# Swaps in a nanobody against holo-[acyl-carrier-protein] synthase

One arginine stands out at this site on bacterial holo-[acyl-carrier-protein] synthase. It sits on a helix, and in the starting model the nanobody met it with two acidic side chains, an aromatic ring and an arginine of its own.

Target sequence: MEIFVGNDIIEVSRIANLIENVKFLHRVFSDAEIEYCEDKANKAQNYAARFAAKEAVFKALSSKLESNYSINWKDISIEKDDNGRPIIVLYNHSEIFDNYRFDVSLSHVSDYAVANVVMYSKN

Starting nanobody: QVQLVESGGGLVQVGGSLRLSCVVSGSDFEDAFVGWYRQAPGKRREMVADIFSLYGGSYAGSVKGRFTISRDNAKKTSYLQMNNVKPEDTGVYYCRLEFLDIYWGQGTQVTVSS

Co-folded model of the target and the binder:
Amino acid sequence: MEIFVGNDIIEVSRIANLIENVKFLHRVFSDAEIEYCEDKANKAQNYAARFAAKEAVFKALSSKLESNYSINWKDISIEKDDNGRPIIVLYNHSEIFDNYRFDVSLSHVSDYAVANVVMYSKN
Amino acid sequence: QVQLVESGGGLVQVGGSLRLSCVVSGSDFEDAFVGWYRQAPGKRREMVADIFSLYGGSYAGSVKGRFTISRDNAKKTSYLQMNNVKPEDTGVYYCRLEFLDIYWGQGTQVTVSS
């Protein structure tokens, strides 16, 4: 079983500024992510955690992929399972996603968000 | 004022390599999508490659496996590494920045000779 890791830490204030741009918002985040985050009092922290998670996914993928592989930011969606745990949902599948699973853990404080991603091979 | 300056174009033999650079000023480069487009004579400008973070990039099918886009946020510069070039790669290559608005460079000519 191959295992790859990616992590990222990001300033919440950076994301707070970026999400005021509607074009950026819809280019980077899925509709499900926007729907969830816009309902939260601490929406910038929730967006920042998801941004960090997408960055971590790209870092994990970079250890296995050629640099010319096309993956859209909004197609990597951080959502929640029935127990409220963060999960990665992949839209507009490519062959690479068929061969790997992704797990994620998120954390944030007022100033920072962090994400850790594990990518591992399917049997 | 946002400015994009391309460089590195020129004459290259079929199968050869060339590296284009795009230096950006007057913008928050780190938070922008940066890309490379090209235009052959009599054709529409087409996307070649696009990148937002230090990792991952999107490529046109015609250049996949041969071209690599990258960025250096400290130098506010994007690079297009062109390997194994073909005659159809001939054209003017434009840098494109997307942040709040879309900005274009003035272009750099790439000519692939046999």

All structures and binding outcomes here were computed, and none was measured. Numbering runs sequentially along each chain rather than following an antibody scheme, and that target arginine is R27. Each trial was made on the best design so far, which I call the baseline.

## Trial 1: F33->L

In the presence of F33->L, predicted binding appeared diminished. The binder's F33, in CDR1, had rested against target R27 and V28, and the leucine variant could not be placed reliably. Leucine is still hydrophobic, but it lacks the flat face that can lie along an arginine, which may have mattered here.

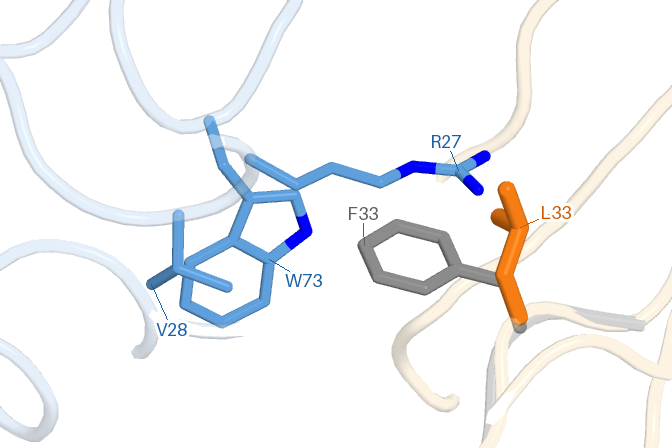
F33->L overlaid on the baseline pose, with the old side chain in gray, the new one in orange and target R27, V28 and W73 in blue. Here and below, any dashes link polar atoms that lie close in one sampled model; some don't hold up in repeat predictions, and the text doesn't count them.

## Trial 2: F33->K

F33->K left the nanobody a weaker predicted binder, with no dependable pose. The swap removed the same ring and put a positive charge where target R27 had been a neighbor, so repulsion may have added to the lost packing.

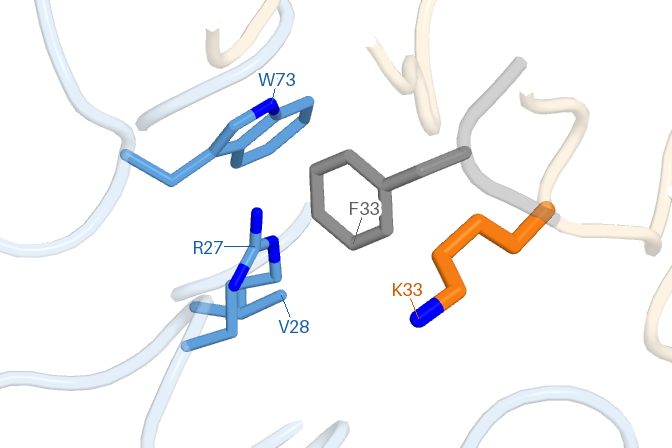
F33->K with target R27, V28 and W73.

## Trial 3: D31->E

Computed affinity after D31->E stood below the baseline's. D31 in CDR1 had formed a salt bridge with target R14. Glutamate keeps the charge and adds a methylene, so reach may matter for this pair, although the variant's placement was too uncertain to tell.

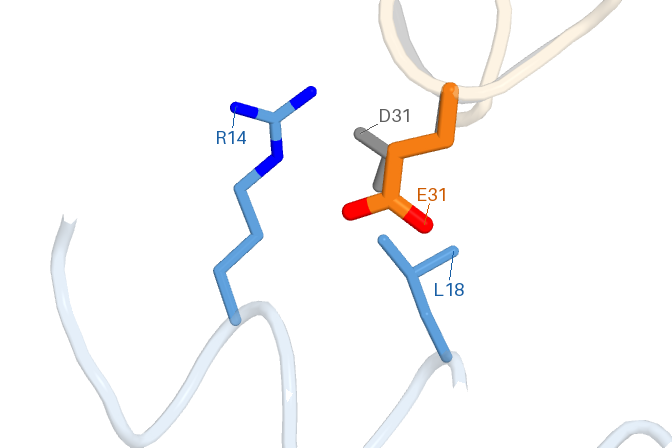
D31->E laid onto the baseline pose, beside target R14 and L18.

## Trial 4: F33->P/F52->A

With F33->P/F52->A, modelled binding appeared reduced, and no convincing complex emerged. F52 in CDR2 had nestled against target F24, F51 and W73, an aromatic cluster that alanine is probably too small to cover. The binder also lost its ring beside target R27, so neither swap could be blamed alone.

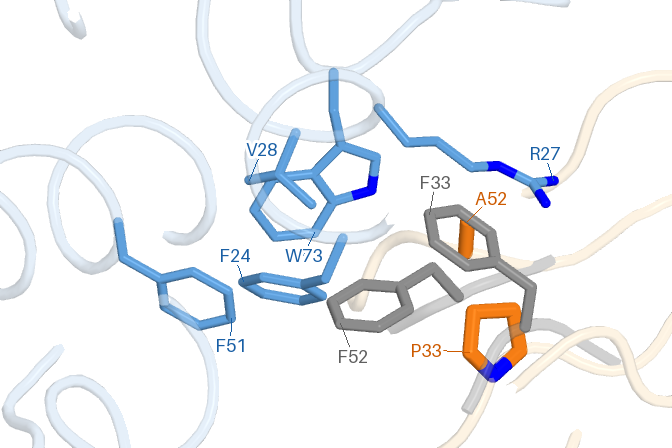
F33->P/F52->A overlaid on the baseline pose, with target F24, R27, V28, F51 and W73.

## Trial 5: F33->N/F52->L

F33->N/F52->L made for a weaker binder in the prediction. Leucine kept more hydrophobic bulk for the target's aromatic cluster than alanine had, while asparagine offered only a small polar group to target R27 and V28. The pose was unresolved, and the two effects could not be separated.

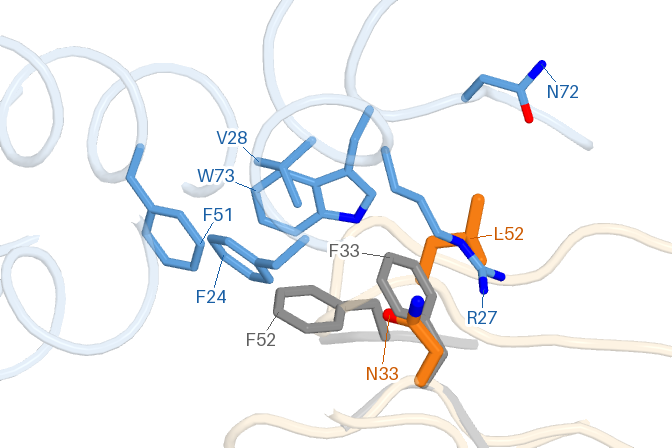
F33->N/F52->L laid onto the baseline pose, among target F24, R27, V28, F51 and W73.

## Trial 6: F33->Y/L100->P

Expected affinity after F33->Y/L100->P fell below that of the baseline, without a trustworthy pose. Tyrosine added a hydroxyl to the ring that had met target R27 and V28. L100 in CDR3 had only grazed target N21, but proline restricts the backbone and could have reshaped the loop. This was therefore no clean test of tyrosine.

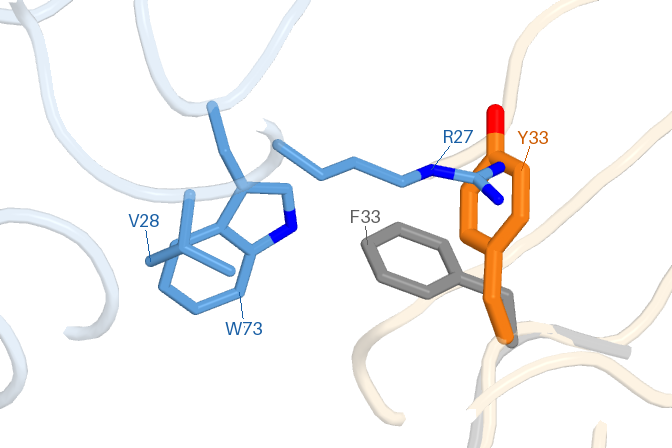
F33->Y overlaid on the baseline pose, near target R27, V28 and W73.

## Trial 7: E98->Q

In the presence of E98->Q, computed binding appeared weaker. E98 in CDR3 had made a salt bridge to target R27, and the variant had no well-defined binding mode. Glutamine is nearly the same size but neutral, which suggests that the charge was what counted.

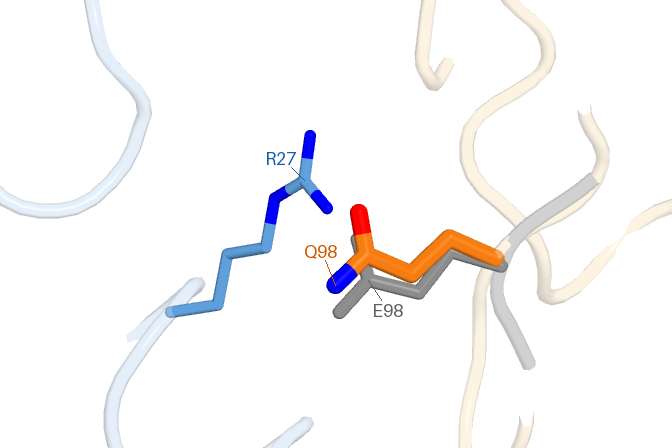
E98->Q laid onto the baseline pose, next to target R27.

## Trial 8: F33->I

F33->I left a poorer predicted binder whose position on the target was uncertain. Isoleucine branches close to the backbone and, like leucine, has no ring to offer target R27 and V28. Hydrophobicity alone seemed insufficient at this position.

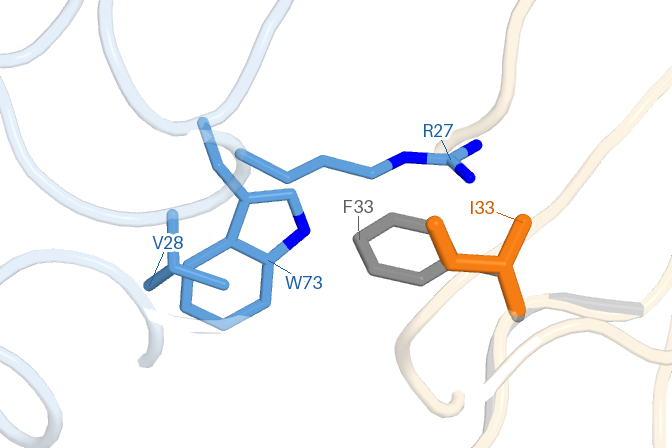
F33->I overlaid on the baseline pose, with target R27, V28 and W73.

## Trial 9: D50->P/G57->L

Modelled affinity after D50->P/G57->L stood below the baseline's. In CDR2, D50 had supplied the other salt bridge to target R27, while G57 had brushed the target loop at S67, Y69, S70 and I71. Losing the acid, constraining the backbone or adding bulk could each have hurt, and there was no reliable structure to distinguish them.

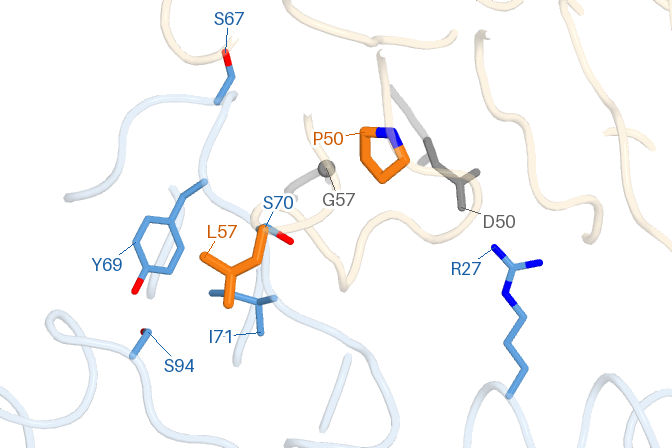
D50->P/G57->L laid onto the baseline pose, with target R27, S67, Y69, S70 and I71.

## Trial 10: Y59->D/R96->P

With Y59->D/R96->P, predicted binding appeared diminished and the pose was unsettled. Y59 in CDR2 had leaned on target N68, and R96 in CDR3 had sat near the like charge of target R27. Any relief from removing that repulsion was presumably outweighed by the tyrosine's replacement, the proline's effect on the backbone, or both.

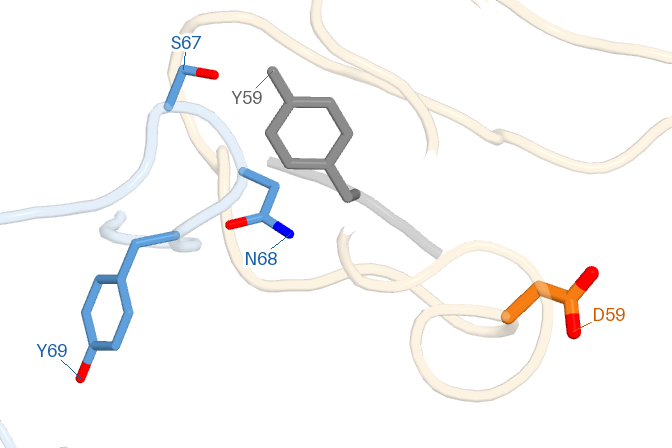
Y59->D overlaid on the baseline pose, beside target S67, N68 and Y69.

## Trial 11: D31->E/G56->K

D31->E/G56->K left the nanobody a weaker binder in the model, with no credible placement. It again lengthened the acid facing target R14, and it put lysine at a CDR2 glycine that had lightly touched target F58. Since D31->E had already lost on its own, this said little about the lysine.

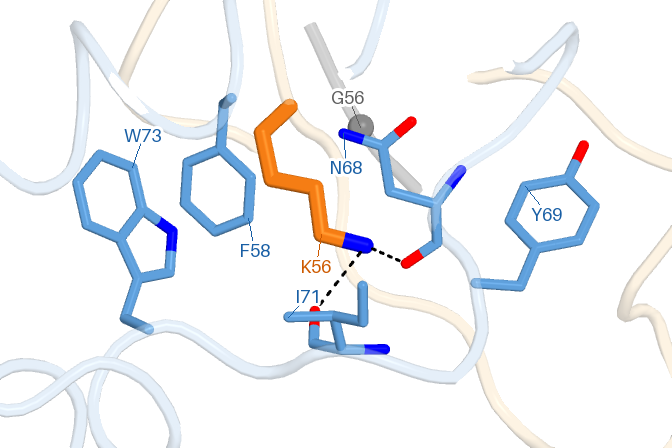
G56->K with target F58, N68, Y69, I71 and W73.

## Trial 12: G56->N/G57->F

Predicted affinity after G56->N/G57->F came in under the baseline's. These CDR2 glycines had made only glancing contact, G56 with target F58 and G57 with the target's S67 to I71 loop. Side chains may have crowded the interface or disfavored a backbone shape that glycine allows, but the new contacts could not be determined.

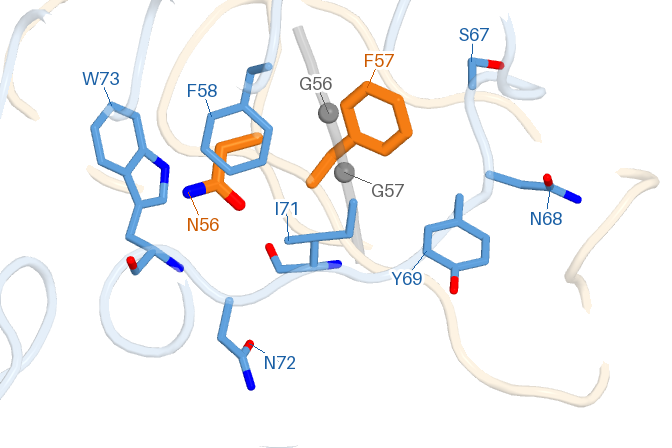
G56->N/G57->F laid onto the baseline pose, near target F58, S67, Y69, I71 and W73.

## Trial 13: D50->P/S53->R

In the presence of D50->P/S53->R, computed binding appeared reduced, and no clear pose formed. The binder gave up an acid paired with target R27, while its small CDR2 residue S53, which had lain against target W73, became a long cation. Either change could account for the loss.

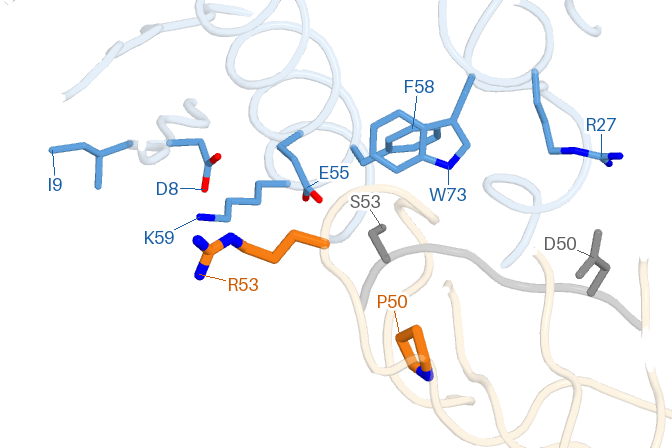
D50->P/S53->R with target residues including R27, E55, F58, K59 and W73.

## Trial 14: G57->K/E98->D

G57->K/E98->D left the nanobody a far stronger predicted binder, and both swaps went into the new baseline. Where glycine had only skimmed the target loop, K57 hydrogen-bonded to target S67 and made a backbone-to-backbone hydrogen bond with target I71. The shorter D98 kept the salt bridge to target R27 and added one to target K23.

Nearby, binder Y55 and Y59 gained backbone hydrogen bonds with target Y69 and S70, respectively. CDR2 seemed to have settled along the target loop, whose backbone offers polar partners, while CDR3 kept its negative charge beside a basic patch. The trial did not show how much each swap contributed.

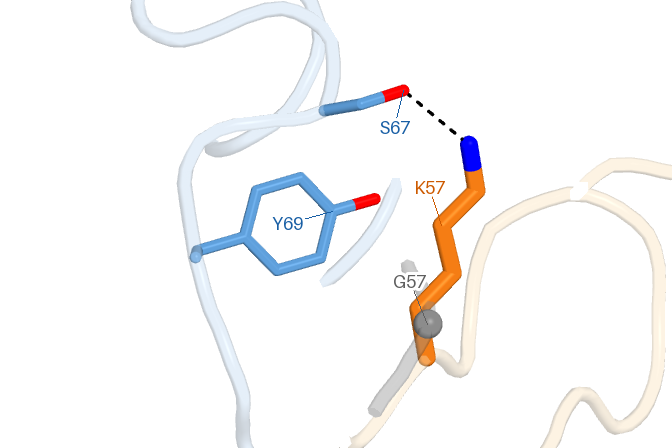
G57->K with target S67 and Y69.

## Trial 15: S53->T

Modelled affinity after S53->T stood above the baseline's, and the swap was carried forward. In that baseline, binder S53 had hydrogen-bonded to target E55 and touched target W73. Threonine kept both interactions and also packed against target F51 and E55. Its extra methyl probably filled spare room while the hydroxyl went on serving the acid.

Contacts shifted elsewhere too. Binder F33 reached target W73, binder S58 hydrogen-bonded to the backbone of target I71, and binder Y59 rested on target S67. In exchange, binder Y55 lost its packing with target S62 and its bond to target Y69, and binder K57 lost its bond to target S67.

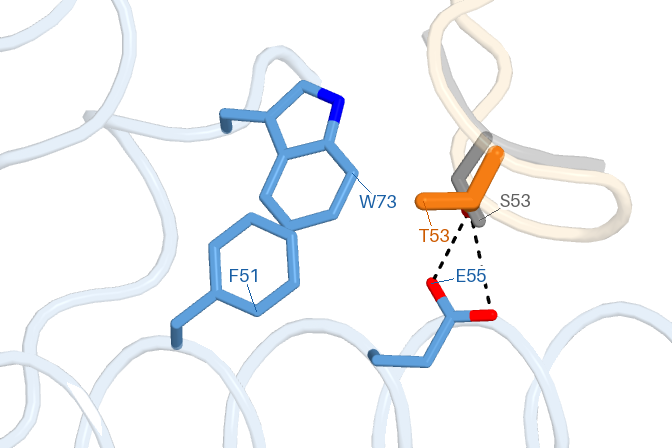
S53->T with target F51, E55 and W73.

## Trial 16: T53->I/Y59->W

With T53->I/Y59->W, predicted binding appeared greatly diminished, and the complex could no longer be modelled with confidence. Isoleucine removed the hydroxyl suited to target E55, and tryptophan enlarged a residue that had lain on target S67 and made a backbone hydrogen bond with target S70. An unpartnered acid and crowding at the loop were both plausible causes.

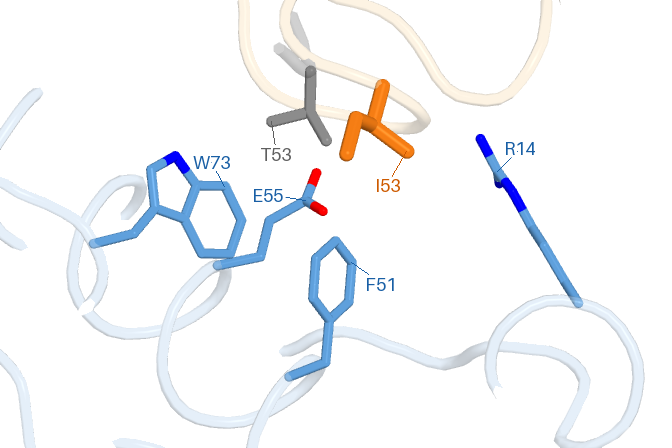
T53->I with target R14, F51, E55 and W73.

## Trial 17: K57->G

K57->G left a far weaker computed binder with no secure pose. This reversal kept T53 and D98, so it isolated the lysine's importance in the baseline. Yet K57 had by then made only faint contact with target F58, Y69 and I71, which does not explain so large a loss. Glycine may have left CDR2 too flexible to stay aligned with the target loop.

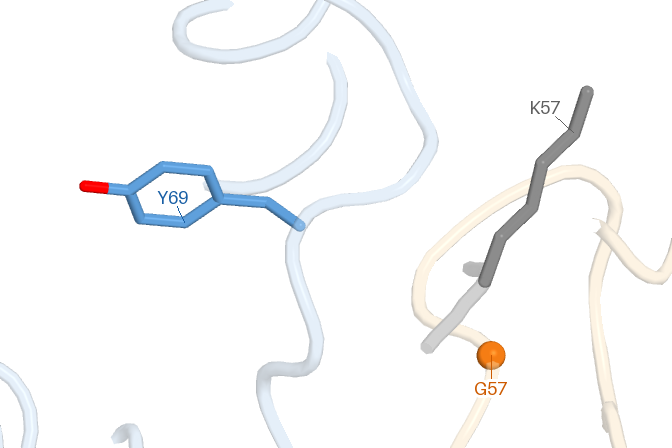
K57->G with target Y69.

## Trial 18: D31->P/G56->L

Expected affinity after D31->P/G56->L stood far below the baseline's, and the variant's placement was unreliable. Binder D31 had paired with target R14 and packed against target L18, while binder G56 had just skirted target E55, F58 and W73. Proline removed the charge and leucine may have lacked room, but neither was tested alone.

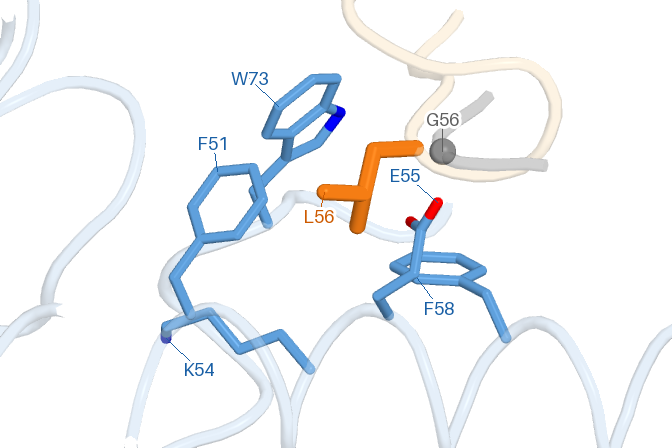
G56->L with target F51, K54, E55, F58 and W73.

## The design with S53->T/G57->K/E98->D

The best design overall came from trial 15 and carried S53->T/G57->K/E98->D. It was predicted to bind far better than the start, with a confidently modelled interface.

Final sequence: QVQLVESGGGLVQVGGSLRLSCVVSGSDFEDAFVGWYRQAPGKRREMVADIFTLYGKSYAGSVKGRFTISRDNAKKTSYLQMNNVKPEDTGVYYCRLDFLDIYWGQGTQVTVSS

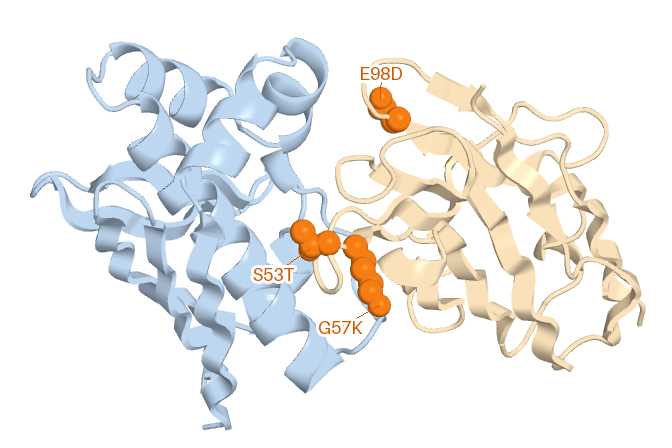
The whole final complex, with the target in pale blue, the binder in pale orange and the side chains that differ from the start as orange spheres.

## What this target wants from a binder

Around target R27, the predictions favored a phenylalanine at binder position 33 and acids at 50 and 98, with a further aspartate at 31 facing target R14. Single swaps supported the choices at 31 and 33 and the charge at 98, whereas D50 was only ever changed alongside another residue. At the target's aromatic cluster, the best model used binder F52, likewise never tested alone, and T53, which combined compact packing with a hydroxyl for target E55.

Along the target's S67 to I71 loop, the predictions strongly favored lysine over glycine at binder position 57, with neighboring S58 and Y59 making hydrogen bonds. The framework joined in: binder G65 and F67 made backbone hydrogen bonds with target S67, and binder K64 formed a salt bridge with target E95.

The predictions argued against aliphatic or positive side chains at binder position 33, a longer acid at 31 and a neutral amide at 98. Every variant that introduced a proline or replaced G56 also fared worse, but each carried a second swap, so those are softer warnings.